# Reshaping a minibinder against the enamine deaminase RidA

Let's begin with a phenylalanine. It sits in a helix of our target, the enamine deaminase RidA from Actinomycetes, where it joins leucine and isoleucine side chains in a hydrophobic patch bordered by polar and charged residues.

Here is the target: MSTQMPEGRISSGGPWEDRYGYARAVVAGPHVLVSGCTATVGGEVQHVGDAYQQTLTAFSIALDAVEKAGTTRADVVRTRLYVVNAGDFDAVGKAHGEIFGDVRPVCTSVQVAGLVDERMLVEVEVEAYRPVERGSDED

And here is our starting binder, 70 residues long: GRKEKGEELRKRLEKEIKEKYGENSKLKLKFIEILAKRRVEEAEKTDSTVEEEMEKFREDVAELLEALNV

Predicted structure:
Amino acid sequence: MSTQMPEGRISSGGPWEDRYGYARAVVAGPHVLVSGCTATVGGEVQHVGDAYQQTLTAFSIALDAVEKAGTTRADVVRTRLYVVNAGDFDAVGKAHGEIFGDVRPVCTSVQVAGLVDERMLVEVEVEAYRPVERGSDED
Amino acid sequence: GRKEKGEELRKRLEKEIKEKYGENSKLKLKFIEILAKRRVEEAEKTDSTVEEEMEKFREDVAELLEALNV
């Protein structure tokens, strides 16, 4: 049984959204705010031990939500990365650069004591800003 | 050598992406291309075969597409 979400919310169908009362993304005026994403698919952490691949997967999930909200990767203005192991900053940064090198959002990357599952090495947040005058690409 | 292997892998991945994944959204193609670049980089650092790296690429893409459909 699906839980209906308030207007302007996007679900990715994960079990935690219903359990803990959050959405994958919220459209709030010009802002698109995406909940923290990890490399978790169907309740299973992917790419255990590989912070680079976890960053790619987590951002792919976050950017899918950005697209569903009517924005694009090019509209991303801020990223945040929560990294468990200090030795992983370079791998996480490489992945970020490959995804956003042509977009150049402001970015914060910090070490945290841990995430909700010990197999999770990185969690990411994304914020996009909708251009005021951008409509459909074609008339 | 490993560099020649990397270049052969790059050409095969470019062909496979165009043939199998060309209809995907711009976002999905961006990530698929990042995954292909990673496979070439790994091929240049290891003794893997082109075939082994192609299979890992396909696994990586399958996992990506599954993540985006869940």

The binder's second helix lays Leu27, Phe31 and Ile34 across that patch, while its third helix reaches target Ser60, Ile61 and a nearby loop. Each round changes the best binder so far, which we call the reference. Every structure and binding effect here comes from computation, and none from measurement.

## Leucine 68 to methionine

We start near the end of the third helix, changing leucine 68 to methionine. The leucine rests against target Ser60 and Asp64.

Predicted affinity increases, and this becomes the reference. Methionine has the same partners, so perhaps its flexible, unbranched chain simply settles against them more comfortably.

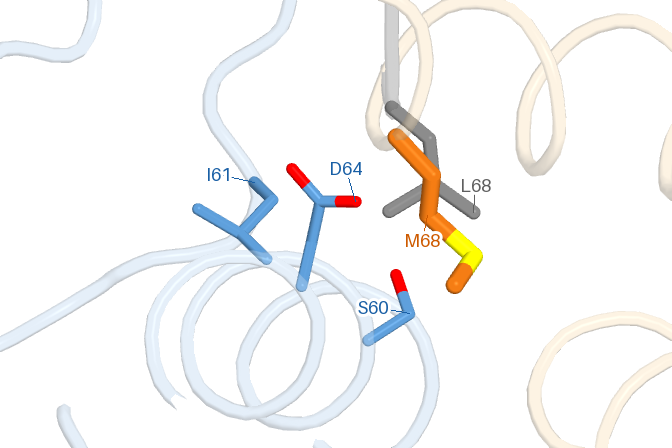
Leucine 68 to methionine, with the old side chain in gray, the new one in orange, and target Ser60, Ile61 and Asp64 in blue. In every panel, a dashed line is a polar contact in that particular model; the discussion ignores those that don't recur across predictions.

## Phenylalanine 31 to tyrosine

In the second helix, we change phenylalanine 31 to tyrosine. The original ring lies among target Leu56, Phe59, Ser60, Leu63 and Ile99.

The predicted effect is strongly negative, so phenylalanine stays. The binder can no longer be placed reliably, leaving no contacts to inspect. Plausibly, the added hydroxyl finds neither room nor a partner in this greasy patch.

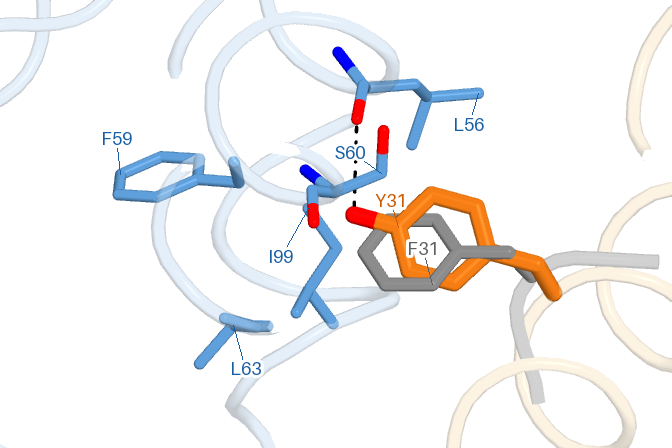
Phenylalanine 31 to tyrosine, with target Leu56, Phe59, Ser60, Leu63 and Ile99.

## Alanine 67 to leucine

Next we change alanine 67 to leucine, in the third helix, where the alanine's methyl meets target Ile61.

Predicted affinity is about the same, and we keep alanine. Leucine only grazes target Val41, Thr57, Ser60 and Ile61. The binder's tail gains backbone hydrogen bonds to target Asp64 while binder Glu66 leaves target Val41, so gains and losses may cancel.

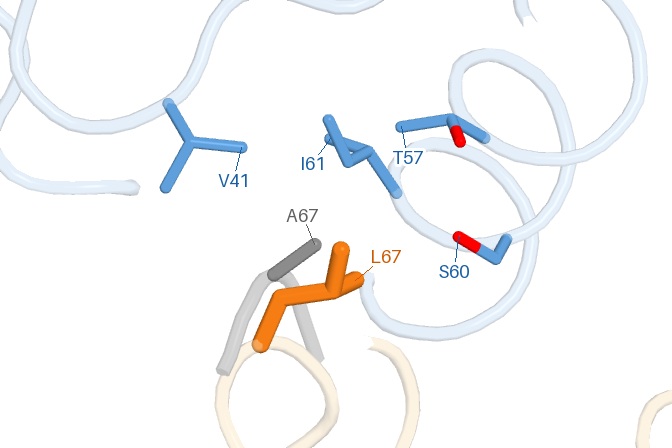
Alanine 67 to leucine, beside target Val41, Thr57, Ser60 and Ile61.

## Alanine 67 to serine

What about alanine 67 to serine, adding a hydroxyl to the methyl beside target Ile61?

The predicted effect is neutral, and the reference stands. Serine keeps that contact and hydrogen-bonds to target Ser60, which may only repay the bonds it gives up with water.

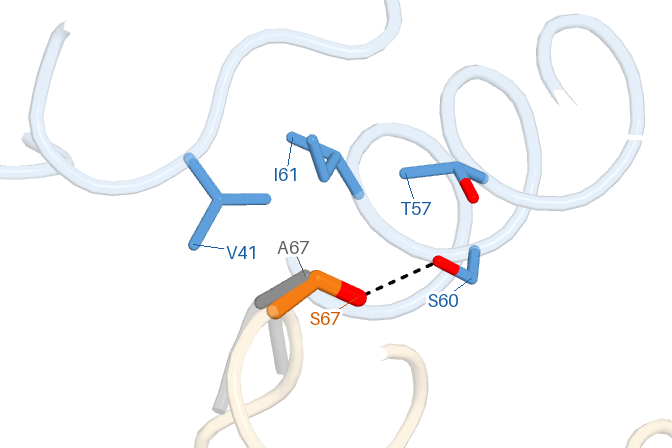
Alanine 67 to serine, beside target Val41, Thr57, Ser60 and Ile61.

## Arginine 38 to histidine

Now we change arginine 38 to histidine, in the second helix. The arginine forms a salt bridge with target Asp50, lies against Tyr52 and Gln53, and hydrogen-bonds to that glutamine.

The predicted effect is positive, and we carry histidine forward. Only the contact with target Tyr52 remains. A compact ring may suit that aromatic neighbor, and arginine's polar bonds may have been worth little after the cost of immobilizing its long chain.

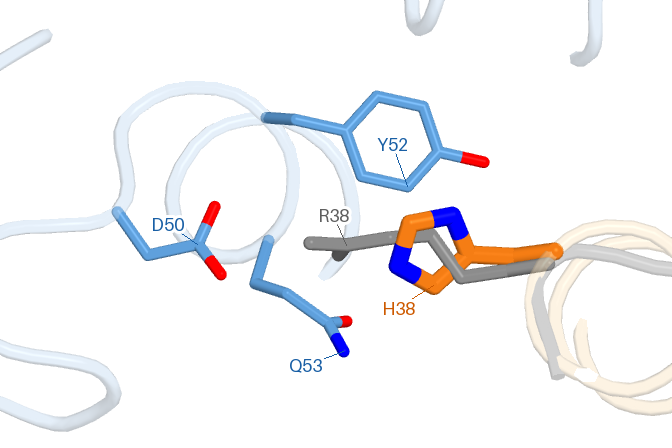
Arginine 38 to histidine, with target Asp50, Tyr52 and Gln53.

## Phenylalanine 31 to threonine, glutamate 63 to asparagine

This round pairs phenylalanine 31 to threonine with glutamate 63 to asparagine. The phenylalanine covers the hydrophobic patch; the glutamate, in the third helix, touches target Gln46 and hydrogen-bonds to His47 and Thr57.

Predicted affinity decreases sharply, and neither change is kept. Threonine scarcely reaches target Leu56 and Ser60, while asparagine touches and hydrogen-bonds to Gln46. Binder Leu27 and Lys30 also lose contacts. The missing ring is a likely cause, but this round cannot separate the changes.

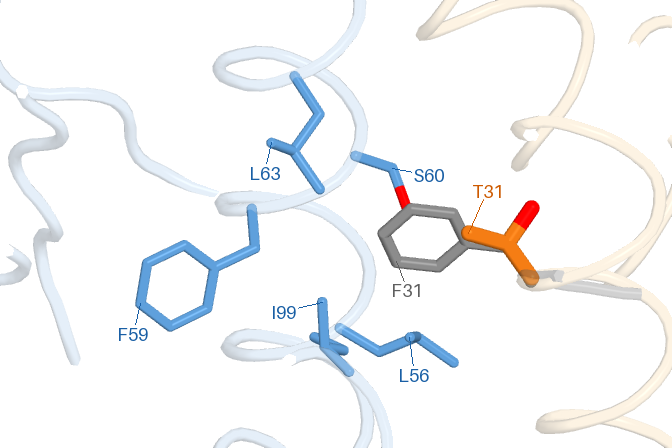
Phenylalanine 31 to threonine, with target Leu56, Phe59, Ser60, Leu63 and Ile99.

## Glutamate 66 to arginine

Changing glutamate 66 to arginine reverses a charge on the third helix, where the glutamate leans on target Val41.

Predicted affinity holds steady, so glutamate remains. Arginine leans on the same valine, which presumably meets the carbon stem of either side chain and cares little about the tip.

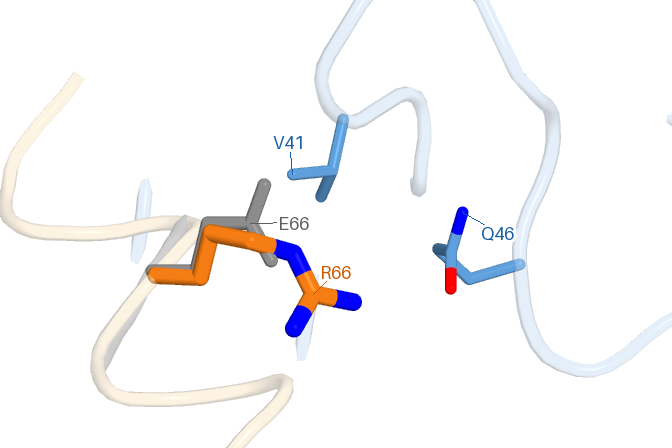
Glutamate 66 to arginine, near target Val41 and Gln46.

## Leucine 64 to histidine

On the same helix, we change leucine 64 to histidine. The leucine only brushes target Ser60.

Here predicted affinity decreases, and leucine stays. Yet histidine meets target Leu56 and hydrogen-bonds to Thr57, so the contacts alone don't explain the result. Partly burying a polar ring may cost more than it returns.

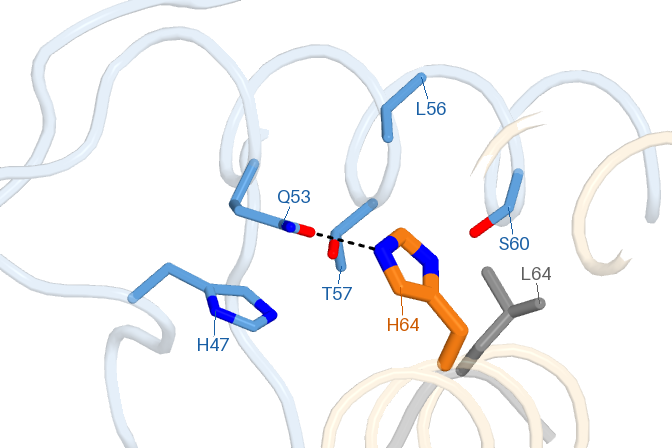
Leucine 64 to histidine, with target His47, Gln53, Leu56, Thr57 and Ser60.

## Alanine 67 to asparagine

We turn to alanine 67 to asparagine. In the current reference, the alanine touches target Val41 as well as Ile61.

There is no clear predicted effect, and the change is set aside. Asparagine keeps only the valine contact. Target Asp64 gains the binder's tail but loses Met68, and binder Glu66 leaves target Val41, possibly an even trade.

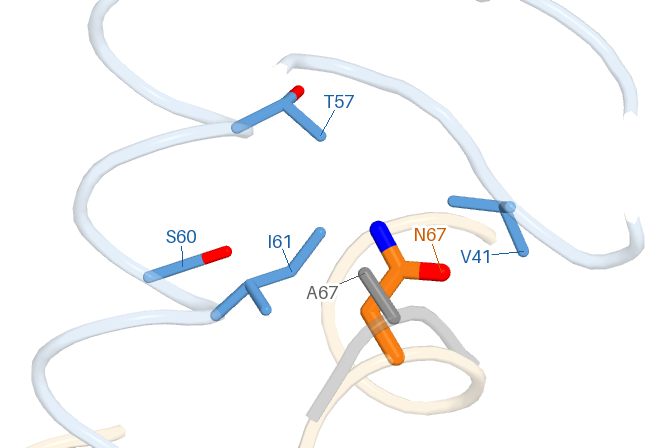
Alanine 67 to asparagine, beside target Val41, Thr57, Ser60 and Ile61.

## Glutamate 63 to aspartate

Changing glutamate 63 to aspartate shortens the acid that touches target Gln46 and hydrogen-bonds to His47 and Thr57.

Predicted affinity hardly moves, and the reference is unchanged. Aspartate rests against target His47 without those hydrogen bonds. Other contacts shift too, but this suggests the bonds contribute little overall.

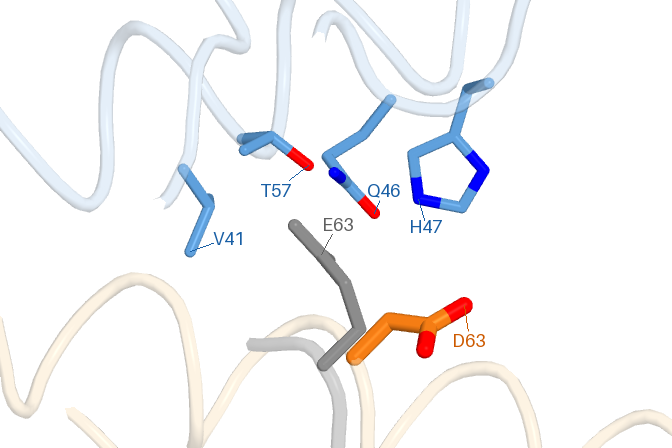
Glutamate 63 to aspartate, with target Val41, Gln46, His47 and Thr57.

## Phenylalanine 31 to threonine

Now we take phenylalanine 31 to threonine alone, replacing the ring that lies against target Phe59 and its neighbors.

The predicted effect is large and negative; we keep phenylalanine. Threonine just skims target Ser60, and binder Leu27 and Lys30 lose contacts, although binder Leu35 now reaches target Leu56. So this change is damaging without the asparagine, probably because it leaves the hydrophobic patch poorly covered.

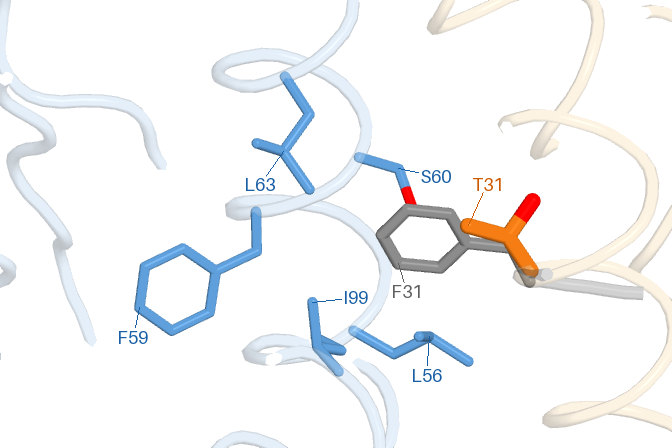
Phenylalanine 31 to threonine, among target Leu56, Phe59, Ser60, Leu63 and Ile99.

## Lysine 30 to arginine, arginine 39 to proline

The second helix receives lysine 30 to arginine together with arginine 39 to proline. The lysine touches target Ile99 and the similarly charged Arg73, and hydrogen-bonds to the backbone of Glu98. Binder Arg39 makes glancing contact with target Gln53.

We see a steep decrease in predicted affinity, with no dependable bound arrangement, and both changes are dropped. Proline lacks the backbone hydrogen a helix needs, making it the natural suspect, but neither change is tested alone.

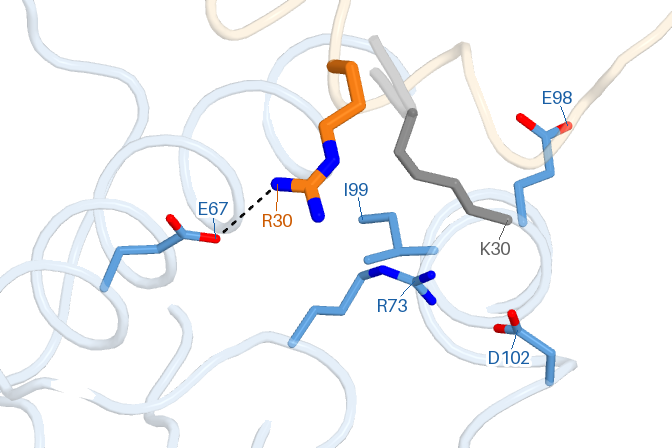
Lysine 30 to arginine, with target Glu67, Arg73, Glu98, Ile99 and Asp102.

## Glutamate 63 to valine

Consider glutamate 63 to valine, which puts a small hydrocarbon in place of the acid contacting target Gln46, His47 and Thr57.

Predicted affinity increases, and valine joins the reference. It simply rests against target Gln46. Perhaps an acid here pays to shed water, a cost that glutamate and aspartate share and valine avoids.

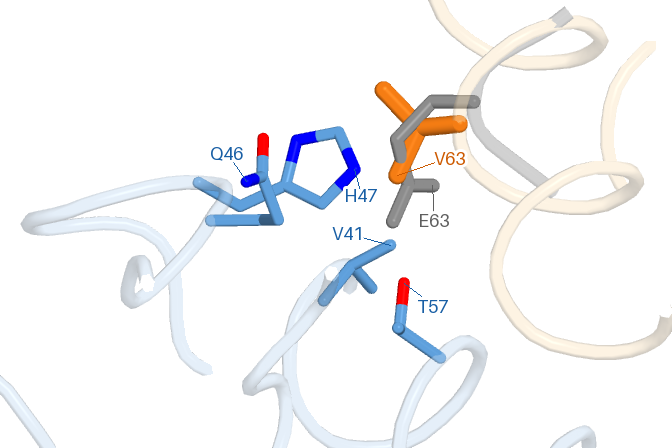
Glutamate 63 to valine, with target Val41, Gln46, His47 and Thr57.

## Histidine 38 to isoleucine

With histidine 38 to isoleucine, we replace the ring lying against target Tyr52.

The predicted effect is negative, so histidine stays. Isoleucine still touches the tyrosine, but a branched chain may match it less well than a flat ring. Salt bridges also shift, which could matter: binder Glu41 loses target Lys94, while binder Lys37 gains target Glu98.

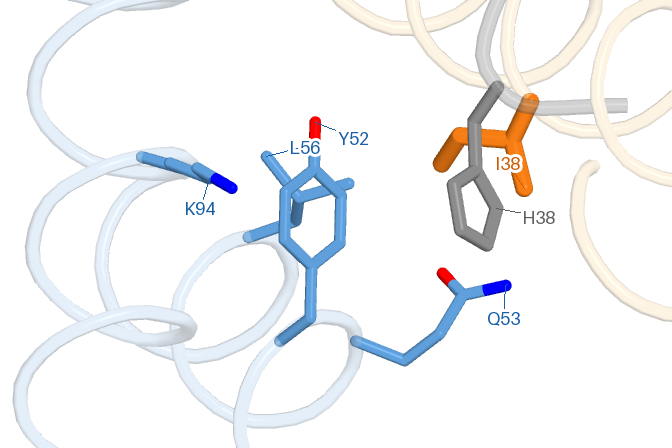
Histidine 38 to isoleucine, with target Tyr52, Gln53, Leu56 and Lys94.

## Alanine 67 to isoleucine

Next comes alanine 67 to isoleucine, enlarging the side chain that touches target Val41 and Ile61.

Predicted affinity decreases, and alanine is retained. Isoleucine keeps both partners, while binder Glu66 loses target Val41 and binder Met68 loses target Asp64. Asparagine lost those too without penalty, so they are no sufficient explanation. Bulk combined with branching near the backbone may be awkward here.

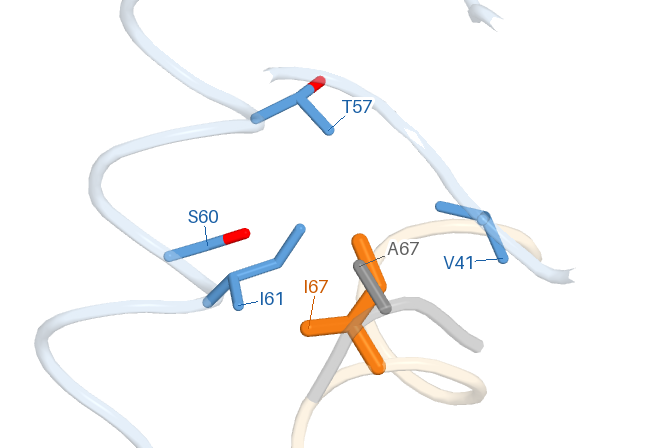
Alanine 67 to isoleucine, beside target Val41, Thr57, Ser60 and Ile61.

## Alanine 67 to threonine

Alanine 67 to threonine puts a small, branched alcohol where the methyl meets target Val41 and Ile61.

The predicted effect is negligible, and the reference holds. Threonine touches target Ile61 and hydrogen-bonds to Ser60. Branching alone, it seems, is tolerated.

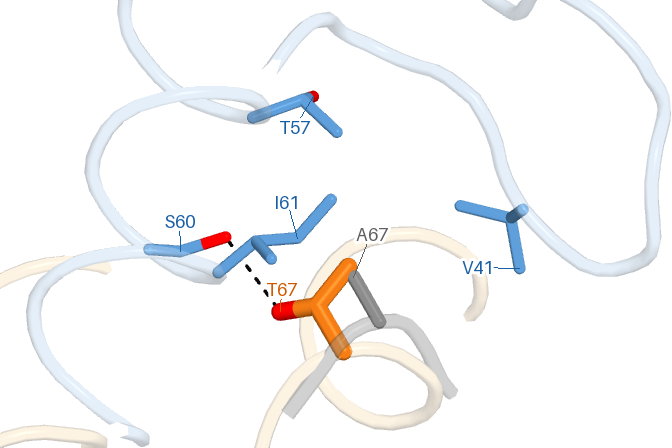
Alanine 67 to threonine, beside target Val41, Thr57, Ser60 and Ile61.

## Alanine 67 to serine, on the current reference

We revisit alanine 67 to serine, now with binder His38 and Val63 present and the alanine touching target Val41 and Ile61.

Again predicted affinity is level, so alanine stays. Serine holds target Ile61 and exchanges the valine contact for a hydrogen bond to Ser60, apparently of similar worth.

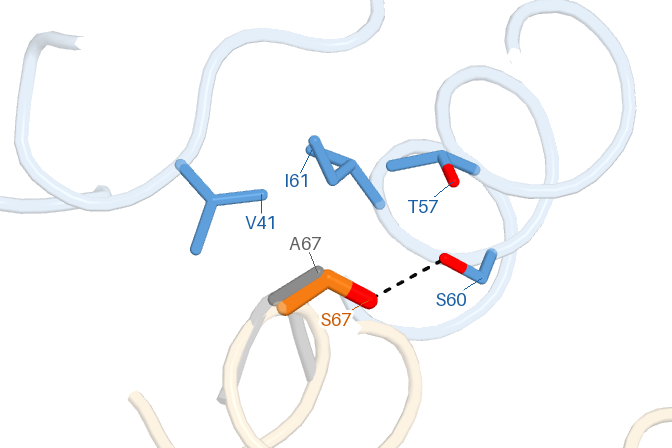
Alanine 67 to serine, with target Val41, Thr57, Ser60 and Ile61.

## Glutamate 66 to lysine, valine 70 to glutamine

Here we combine glutamate 66 to lysine with valine 70 to glutamine. The glutamate rests on target Val41; the valine, in the binder's terminal loop, lightly brushes target Ser12 and Lys68.

Together they have a positive predicted effect, and both are kept. Lysine stays on target Val41, and glutamine just reaches Ile61. A polar residue may suit the chain's end, but the contacts don't explain the gain, and neither change can claim it alone.

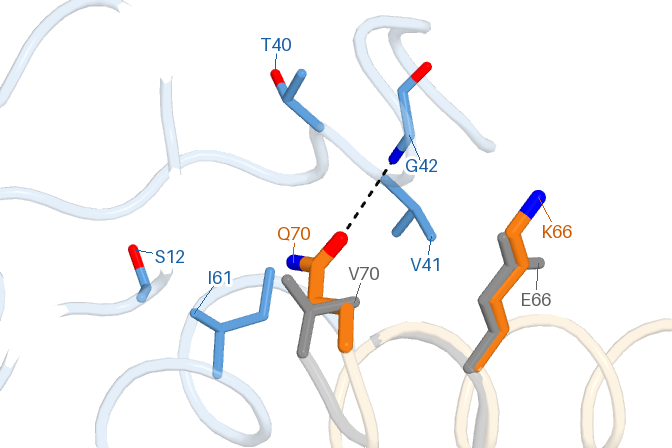
Valine 70 to glutamine and glutamate 66 to lysine, with target Ser12, Thr40, Val41, Gly42 and Ile61.

## What this target wants from a binder

The best design carries His38, Val63, Lys66, Met68 and Gln70, and its predicted affinity is far above that of the start.

Its sequence is: GRKEKGEELRKRLEKEIKEKYGENSKLKLKFIEILAKHRVEEAEKTDSTVEEEMEKFREDVAVLLKAMNQ

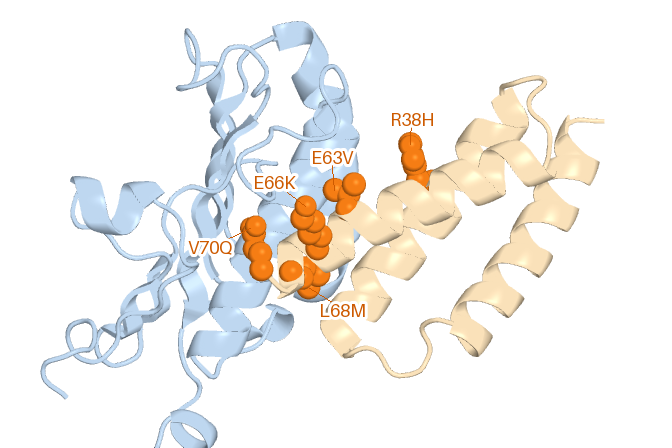
The whole final complex, with the target in pale blue, the binder in pale orange, and side chains that differ from the start as orange spheres.

Above all, the predictions favor phenylalanine at binder position 31, covering target Leu56, Phe59, Leu63 and Ile99. Binder Leu27 and Ile34 flank it, and binder Glu41 pairs with target Lys94, though these positions are never varied.

Around that core, they favor histidine at 38 against target Tyr52, a small nonpolar valine at 63 against target Gln46, and flexible methionine at 68 over target Ser60 and Asp64. Leucine is preferred to histidine at 64, nothing tried beats alanine at 67, and Lys66 and Gln70 are favored as a pair.

They disfavor tyrosine or threonine at 31, isoleucine at 38 or 67, and Arg30 combined with a helical proline at 39. On this surface, predicted affinity seems to depend more on how well a side chain fits than on the hydrogen bonds it adds.